Researcher: The target is nucleoside deaminase from Mycobacterium sp.: MVLSEVDLQHLRRCVELARSALDYGHGPFGALLVGANGETLYEDHNRVTEDDQTLHAEIGVIRWAIANMAPVQRIRATVYTSCEPCPMCAGAHAWAGLGRIVYATSCAQLTCWLTEWQVPTPVAMLPVTTVAPRAVVDGPAHEFEEKLKSLYEARYRR

The starting minibinder is: GVHLNTEGAENGADLRRAFEPLALEQHPVADDYLNAARASGSPELLQKAQETYALVDALTDIVEDYSDDEIEEIFEDFKEEQGLQ

This is the structural model for those sequences.
């Protein structure tokens, strides 16, 4: 699968947002929403707390899209994210009627690293296309693997 | 093979209401064609995906960018080209 230079630029921004989330004490995940014209409409990062483990970067983007975009606008929007959406976010994306998903690291990659570090996950980290079979999905972007792994390691390996 | 139902449409607002559901219906069809093309390598399925996305884009552009009067003019021009009334 070939990602365009524009796709890679958006993914670089997602990685920056992931680093910001880590700096604020959250999970290192970032996402952004791009409209049909290529304009960035919204950005978010992981905001999970002890009280709310559902505040994933994609949830912020998806809820913003529902609140601010008509359905015909959503189908042509692209979600860029630092990590392939988990089953919760994949389902939310599908129900929101959003378009293409582009991710830097896969659920399989993250699961492999978390398993190595003996970090359990509360859900089966299924591929997006298993949860949302009609989704058009592009990734991984191998150039970001080393950087993102280091952010996950800093957050989770301790 | 896409069916556009304009039965009972009397103005641009009625036409807009017909175009929007069609765009929403056809976008996942385009996604299905694209995913099938990726899985098979079929140039025919890729072409169907491209054609269906182009239809969705055209419908969405009309719904988003055109006034009800402009939609009416587009539809009347289409009927004239097809010899319809």
């Amino acid at each position: 699968m070939v990602l365009s230079e524009v796709d890679l630029q958006h993914l670089r921004r997602c990685v920056e947002l992931a680093r910001s989330a880590l700096d604020y004490g959250h999970g290192p995940f970032g996402a952004l929403l791009v409209g049909a014209n290529g304009e960035t409409l919204y950005e978010d990062h992981n905001r999970v707390t002890e009280d709310d483990q559902t505040l994933h970067a994609e949830i912020g983007v998806i809820r913003w899209a529902i609140a601010n975009m008509a359905p015909v606008q959503r189908i042509r929007a692209t979600v860029y994210t630092s990590c392939e959406p988990c089953p919760m976010c994949a389902g939310a994306h599908a129900w929101a009627g959003l378009g293409r998903i582009v991710y830097a690291t896969s659920c399989a990659q993250l699961t492999c690293w978390l398993t190595e570090w003996q970090v359990p996950t509360p859900v089966a980290m299924l591929p997006v296309t298993t949860v949302a079979p009609r989704a058009v999905v592009d990734g991984p972007a191998h150039e970001f693997e080393e950087k993102l792994k280091s952010l996950y390691e800093a957050r989770y390996r301790r | 093979g896409v069916h556009l139902n304009t039965e009972g449409a009397e103005n641009g607002a009625d036409l807009r209401r017909a175009f929007e559901p069609l765009a929403l219906e056809q976008h996942p069809v385009a996604d299905d064609y694209l995913n099938a093309a990726r899985a098979s390598g079929s140039p025919e399925l890729l072409q169907k995906a491209q054609e269906t996305y182009a239809l969705v884009d055209a419908l969405t552009d009309i719904v988003e960018d055109y006034s009800d009067d402009e939609i009416e003019e587009i539809f009347e021009d289409f009927k004239e080209e097809q010899g319809l009334q």

Modeller: All structures and binding outcomes here are computed predictions, untested by experiment.

Researcher: The first round puts tyrosine in place of Glu20 and methionine in place of Leu24, in the binder's first helix. Both original residues touch target Val72, and the leucine also meets target Pro71 and Ile75. What happens?

Modeller: The pair comes out far behind in the prediction, with no reliable binding position. Longer or bulkier side chains may crowd this nonpolar patch, though neither swap can be blamed alone.

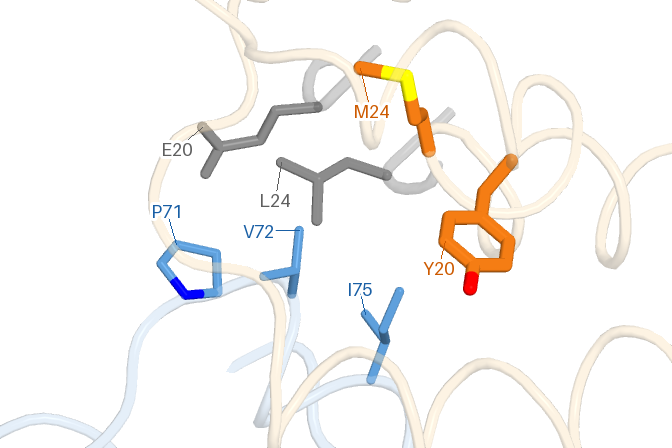
Tyrosine in place of Glu20 and methionine in place of Leu24, overlaid on the earlier pose, with old side chains gray, new ones orange, and target Pro71, Val72 and Ile75 blue. Here and below, any dashes link polar atoms that lie close in one sampled model; the discussion ignores those that don't recur across predictions.

Researcher: What about tyrosine in place of Asn35, lysine in place of Arg38 and glutamate in place of Asp61? Asn35 hydrogen-bonds to the target backbone at Arg134 and Ala135, while the other two form salt bridges with target Asp138 and Arg76, respectively.

Modeller: This is predicted to be severely damaging, and the binder cannot be placed with confidence. The charges are preserved, so side-chain shape and reach probably matter too.

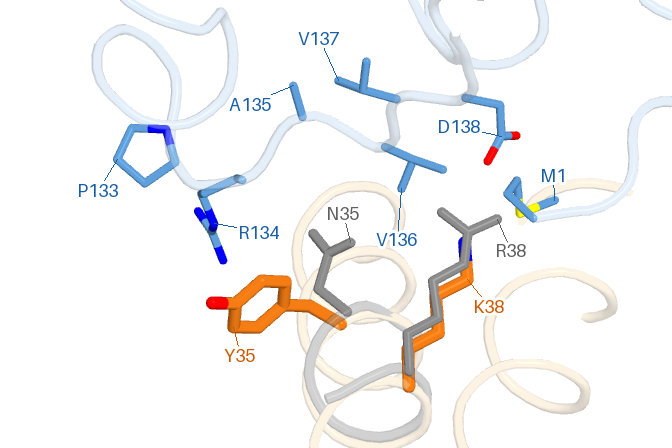
Tyrosine in place of Asn35 and lysine in place of Arg38, overlaid on the earlier pose beside target Met1 and Pro133 through Asp138.

Researcher: And phenylalanine in place of Leu24, on the nonpolar patch, with tryptophan in place of Asp61, which pairs with target Arg76 from the second helix?

Modeller: That design is far less likely to bind, by the model. No convincing complex emerges, perhaps because two large rings arrive as a salt bridge is removed.

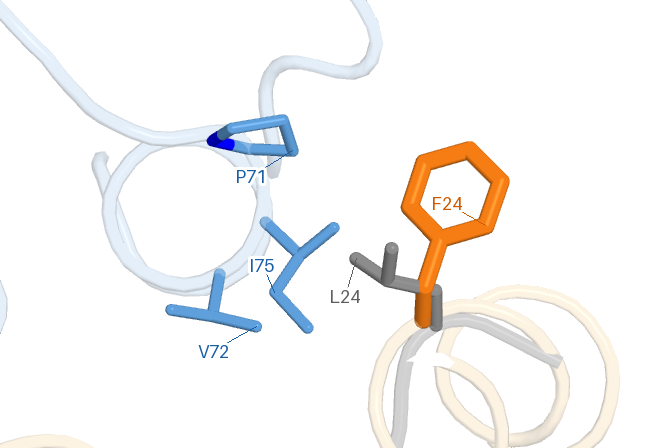
Phenylalanine in place of Leu24, overlaid on the earlier pose beside target Pro71, Val72 and Ile75.

Researcher: Next come asparagine in place of His27, threonine in place of Asp31 and glutamine in place of Asp32. His27 touches target Ile75 and hydrogen-bonds to its backbone, Asp31 rests on target Val136, and Asp32 pairs with target Arg134.

Modeller: They are predicted to impair binding greatly. The docking becomes uncertain, and losing both the histidine ring and the acid facing Arg134 is a plausible cause.

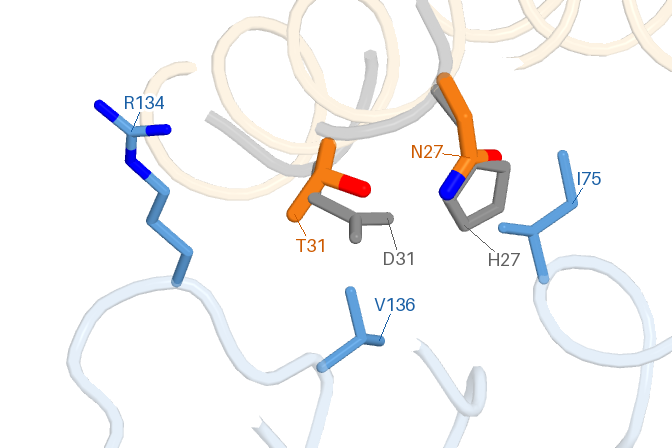
Asparagine in place of His27 and threonine in place of Asp31, with target Ile75, Arg134 and Val136.

Researcher: What does asparagine in place of Asp31, against target Val136, do alone?

Modeller: It comes out ahead in the prediction and becomes the running best. Asn31 keeps that contact and hydrogen-bonds to the backbone of target Arg134, while binder Asn35 gives up its own bond there. A neutral amide can donate a hydrogen bond and probably sits more comfortably than a charge beside valine.

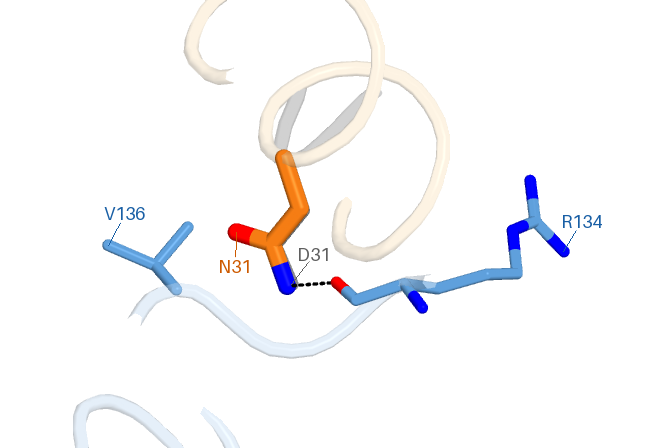
Asparagine in place of Asp31, with target Arg134 and Val136.

Researcher: How about arginine in place of Pro28, which lies against target Arg134?

Modeller: The swap is predicted to be neutral and is not kept. Arg28 still touches Arg134, but brings two positive charges close. At target Val72, binder Val63 gains contact and binder Glu20 loses it, so the effects may cancel.

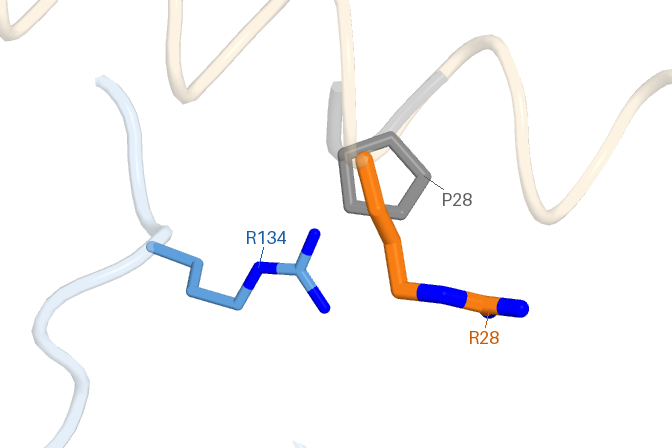
Arginine in place of Pro28, with target Arg134.

Researcher: Now take tyrosine in place of Ala23, which grazes target Ile75, and phenylalanine in place of Asn35, which bonds to the backbone of target Ala135.

Modeller: These are predicted to be strongly deleterious, leaving no dependable bound arrangement. Phenylalanine cannot make that hydrogen bond. Both designs with a ring at binder position 35 fare badly, suggesting a small amide suits it, though each carries other swaps.

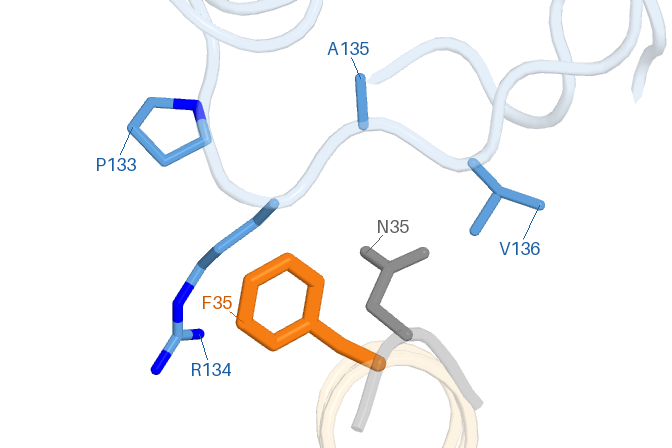
Phenylalanine in place of Asn35, with target Pro133, Arg134, Ala135 and Val136.

Researcher: What of phenylalanine in place of Leu24, alanine in place of Val29 and tyrosine in place of Leu34? Leu24 covers the nonpolar patch, Val29 brushes target Arg134, and Leu34 sits against target Val136.

Modeller: The combination comes out behind in the prediction. All three positions keep their partners, and binder Thr60 even gains target Ile75, so the contacts do not explain the decline.

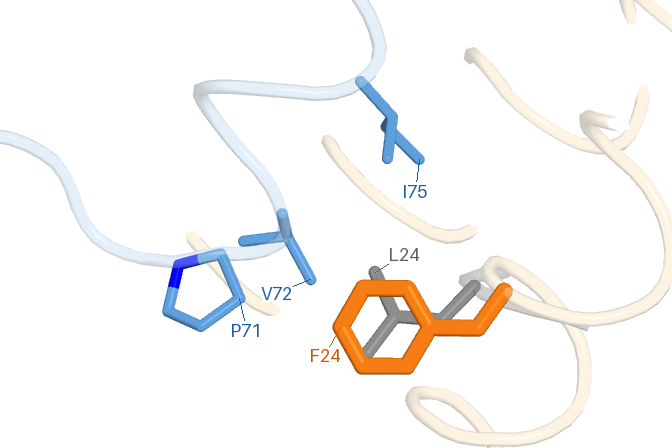
Phenylalanine in place of Leu24, with target Pro71, Val72 and Ile75.

Researcher: In the binder's second helix, Thr60 touches target Val72 and Arg76. How does serine in place of Thr60 fare?

Modeller: It is predicted to be tolerated, without displacing the running best. Ser60 retains Arg76 but loses Val72, as do binder Glu20 and Glu64. Threonine's methyl group seems dispensable.

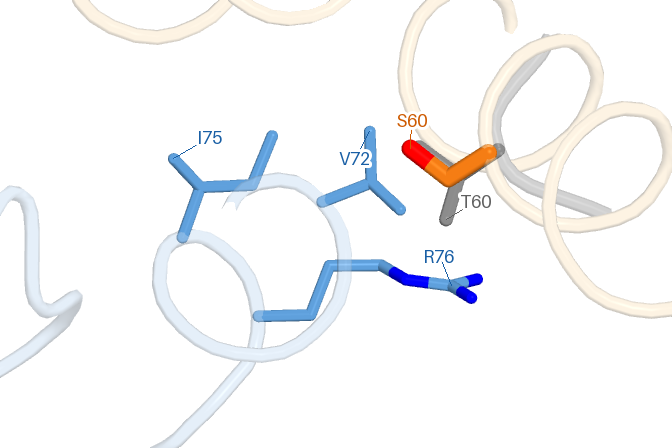
Serine in place of Thr60, with target Val72, Ile75 and Arg76.

Researcher: This round has alanine in place of Leu24, asparagine in place of Pro28 and arginine in place of Asp32. The leucine covers the nonpolar patch, and the others meet target Arg134, the aspartate through a salt bridge.

Modeller: By the model, this variant is much less likely to bind. Ala24 only skims target Ile75, Asn28 still touches Arg134, and Arg32 faces it with a like charge. Lost packing and repulsion probably outweigh new contacts from binder Thr60 to target Ile75 and binder Val63 to target Val72.

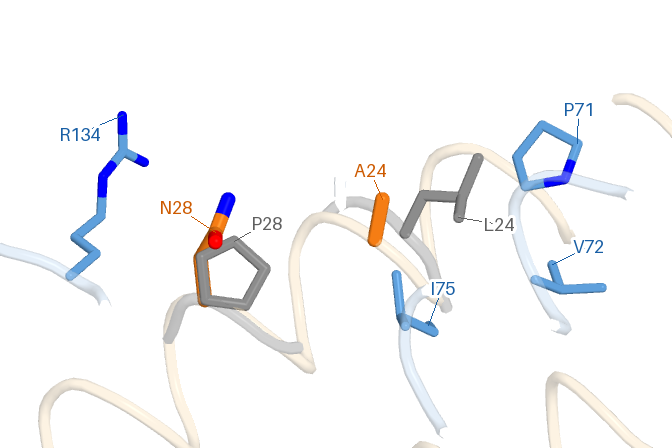
Alanine in place of Leu24 and asparagine in place of Pro28, with target Pro71, Val72, Ile75 and Arg134.

Researcher: What if arginine in place of Pro28, beside target Arg134, comes with tyrosine in place of Gln82, a third-helix residue with no lasting target contact?

Modeller: Together they are predicted to improve binding, and both enter the running best. Arg28 again lies against Arg134 despite the like charge, and Tyr82 has no stable target partner. Since the arginine alone is neutral, the tyrosine seems to contribute, but the contacts do not show how.

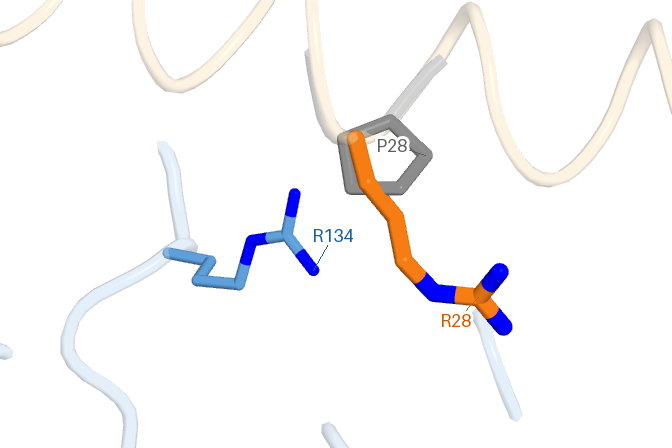
Arginine in place of Pro28, with target Arg134.

Researcher: Consider serine in place of Thr60 with tyrosine in place of the binder's Phe75. Thr60 touches target Val72 and Arg76, now hydrogen-bonding to the latter, while Phe75, in the third helix, makes no consistent target contact.

Modeller: The pair comes out about level in the prediction, and neither is kept. Ser60 touches both partners without the hydrogen bond, Tyr75 finds none, and binder Glu64 loses target Val72. That bond apparently matters little.

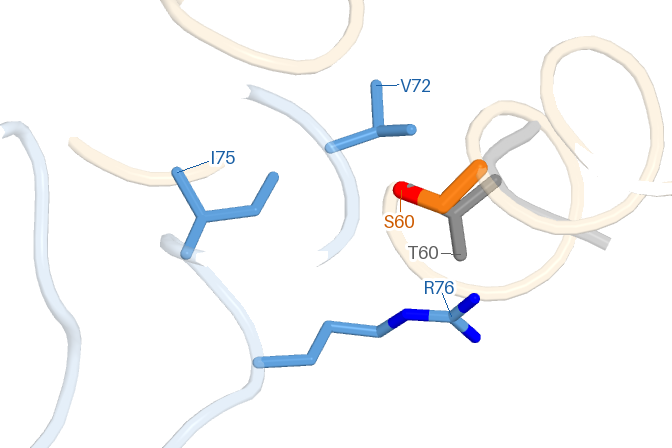
Serine in place of Thr60, with target Val72, Ile75 and Arg76.

Researcher: And glutamate in place of Asp57, which forms a salt bridge with target Arg76, plus aspartate in place of Thr60, against target Val72 and Arg76?

Modeller: They are predicted to be highly damaging, with no trustworthy docking. Despite the nearby arginine, a charge against valine may be costly, and the longer glutamate may fit the salt bridge poorly.

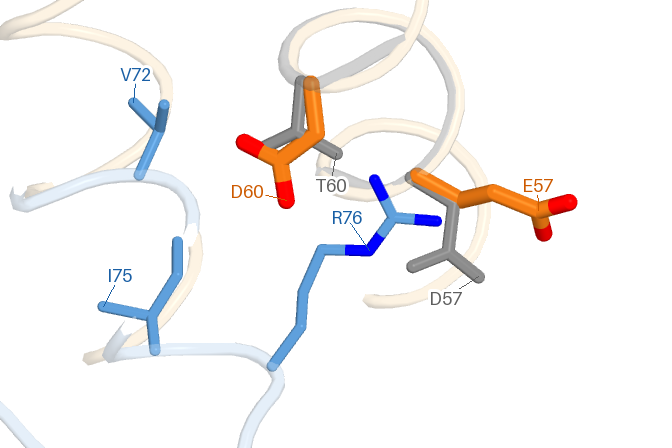
Glutamate in place of Asp57 and aspartate in place of Thr60, overlaid on the earlier pose beside target Val72, Ile75 and Arg76.

Researcher: Next are glutamine in place of Arg28, serine in place of Thr60 and methionine in place of Glu64. Arg28 meets target Arg134, and Thr60 meets target Val72 and Arg76. Glu64 touches target Val72 and Gln73, hydrogen-bonds to Gln73 and pairs with Arg76.

Modeller: The trio is predicted to be beneficial and joins the running best. Gln28 and Ser60 keep their packing partners, and Met64 spreads across target Ala70, Val72 and Gln73. Binder Val56 and Asp57 gain packing against target Ile75 and Arg76, respectively, although binder His27 loses its hydrogen bond. Serine is neutral in earlier rounds, so relieved repulsion or broader nonpolar contact may be responsible, but the two cannot be separated.

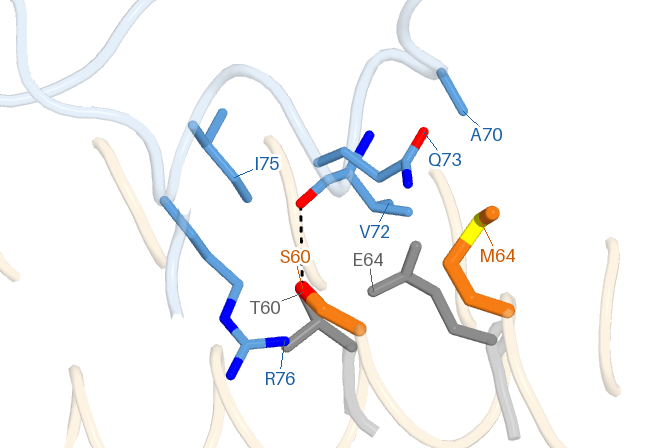
Methionine in place of Glu64 and serine in place of Thr60, with target Ala70, Val72, Gln73, Ile75 and Arg76.

Researcher: What about alanine in place of Glu20, valine in place of Leu34 and serine in place of Asp57? Glu20 now just brushes target Pro71 and Val72, Leu34 touches target Val136, and Asp57 pairs with target Arg76.

Modeller: This set is predicted to impair binding. Ala20 grazes Val72, Val34 keeps Val136, and Ser57 offers Arg76 only a hydrogen bond. The lost salt bridge may be the cost, despite a new hydrogen bond from binder Gln28 to target Arg134.

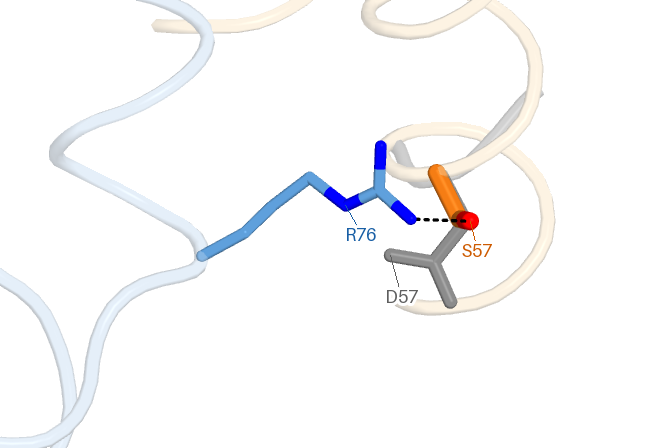
Serine in place of Asp57, with target Arg76.

Researcher: How do glutamine in place of Tyr53, which skims target Val136, and lysine in place of Ser60, against target Val72 and Arg76, compare?

Modeller: They come out far behind the running best in the prediction, and the binder's placement is unresolved. Lysine may crowd the site and repel Arg76, though losing the tyrosine could also matter.

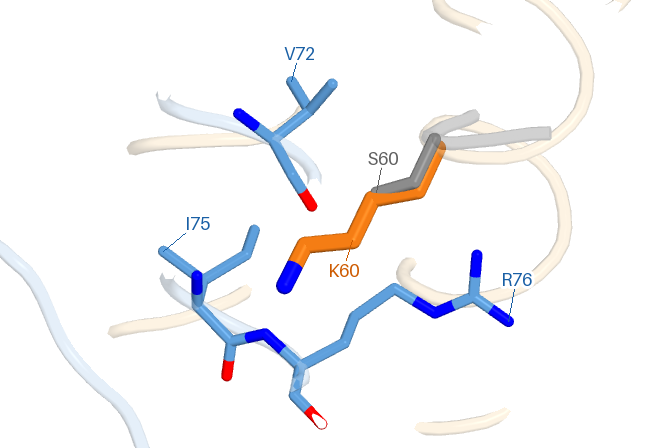
Lysine in place of Ser60, overlaid on the earlier pose beside target Val72, Ile75 and Arg76.

Researcher: And aspartate in place of Glu20, at the fringe of target Pro71 and Val72, with glutamate in place of Asp61, a partner of target Arg76?

Modeller: These are predicted to be deleterious. Asp20 hardly reaches Val72, and Glu61 loses the salt bridge without finding another partner, suggesting that the acid's length matters.

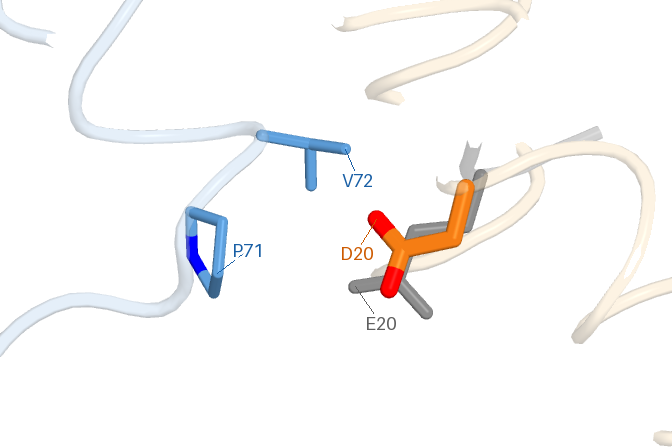
Aspartate in place of Glu20, with target Pro71 and Val72.

Researcher: Which design is best overall?

Modeller: The one carrying Gln28, Asn31, Ser60, Met64 and Tyr82. It comes out far ahead of the start in the prediction, with a confidently modelled interface: GVHLNTEGAENGADLRRAFEPLALEQHQVANDYLNAARASGSPELLQKAQETYALVDALSDIVMDYSDDEIEEIFEDFKEEYGLQ

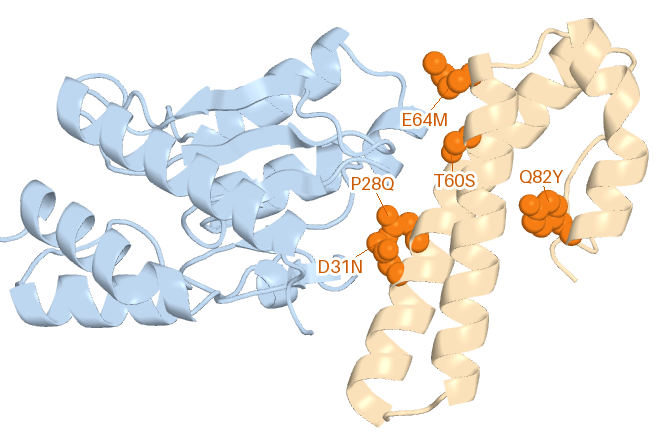
The whole final complex, with the target pale blue, the binder pale orange and side chains that differ from the start as orange spheres.

Researcher: What does this target want from a binder?

Modeller: The predictions favor two helices covering the target's Pro71, Val72 and Ile75, using binder Leu24, His27, Val56, Val63 and Met64. Beside that patch, they favor short acids at binder positions 57 and 61 for target Arg76, and a small, uncharged serine or threonine at 60.

Along the target's stretch from Arg134 to Asp138, they favor binder asparagines at 31 and 35 bonding to the backbone, leucine at 34 against Val136, and uncharged glutamine at 28. Binder Asp32 and Arg38 supply opposite charges for target Arg134 and Asp138. Binder Tyr82 may help indirectly.

They disfavor designs that replace binder Leu24, put rings at 35, charge position 60, remove the acid at 32, or alter the aspartates at 57 and 61. Those warnings all come from combined swaps, so each position's share remains uncertain.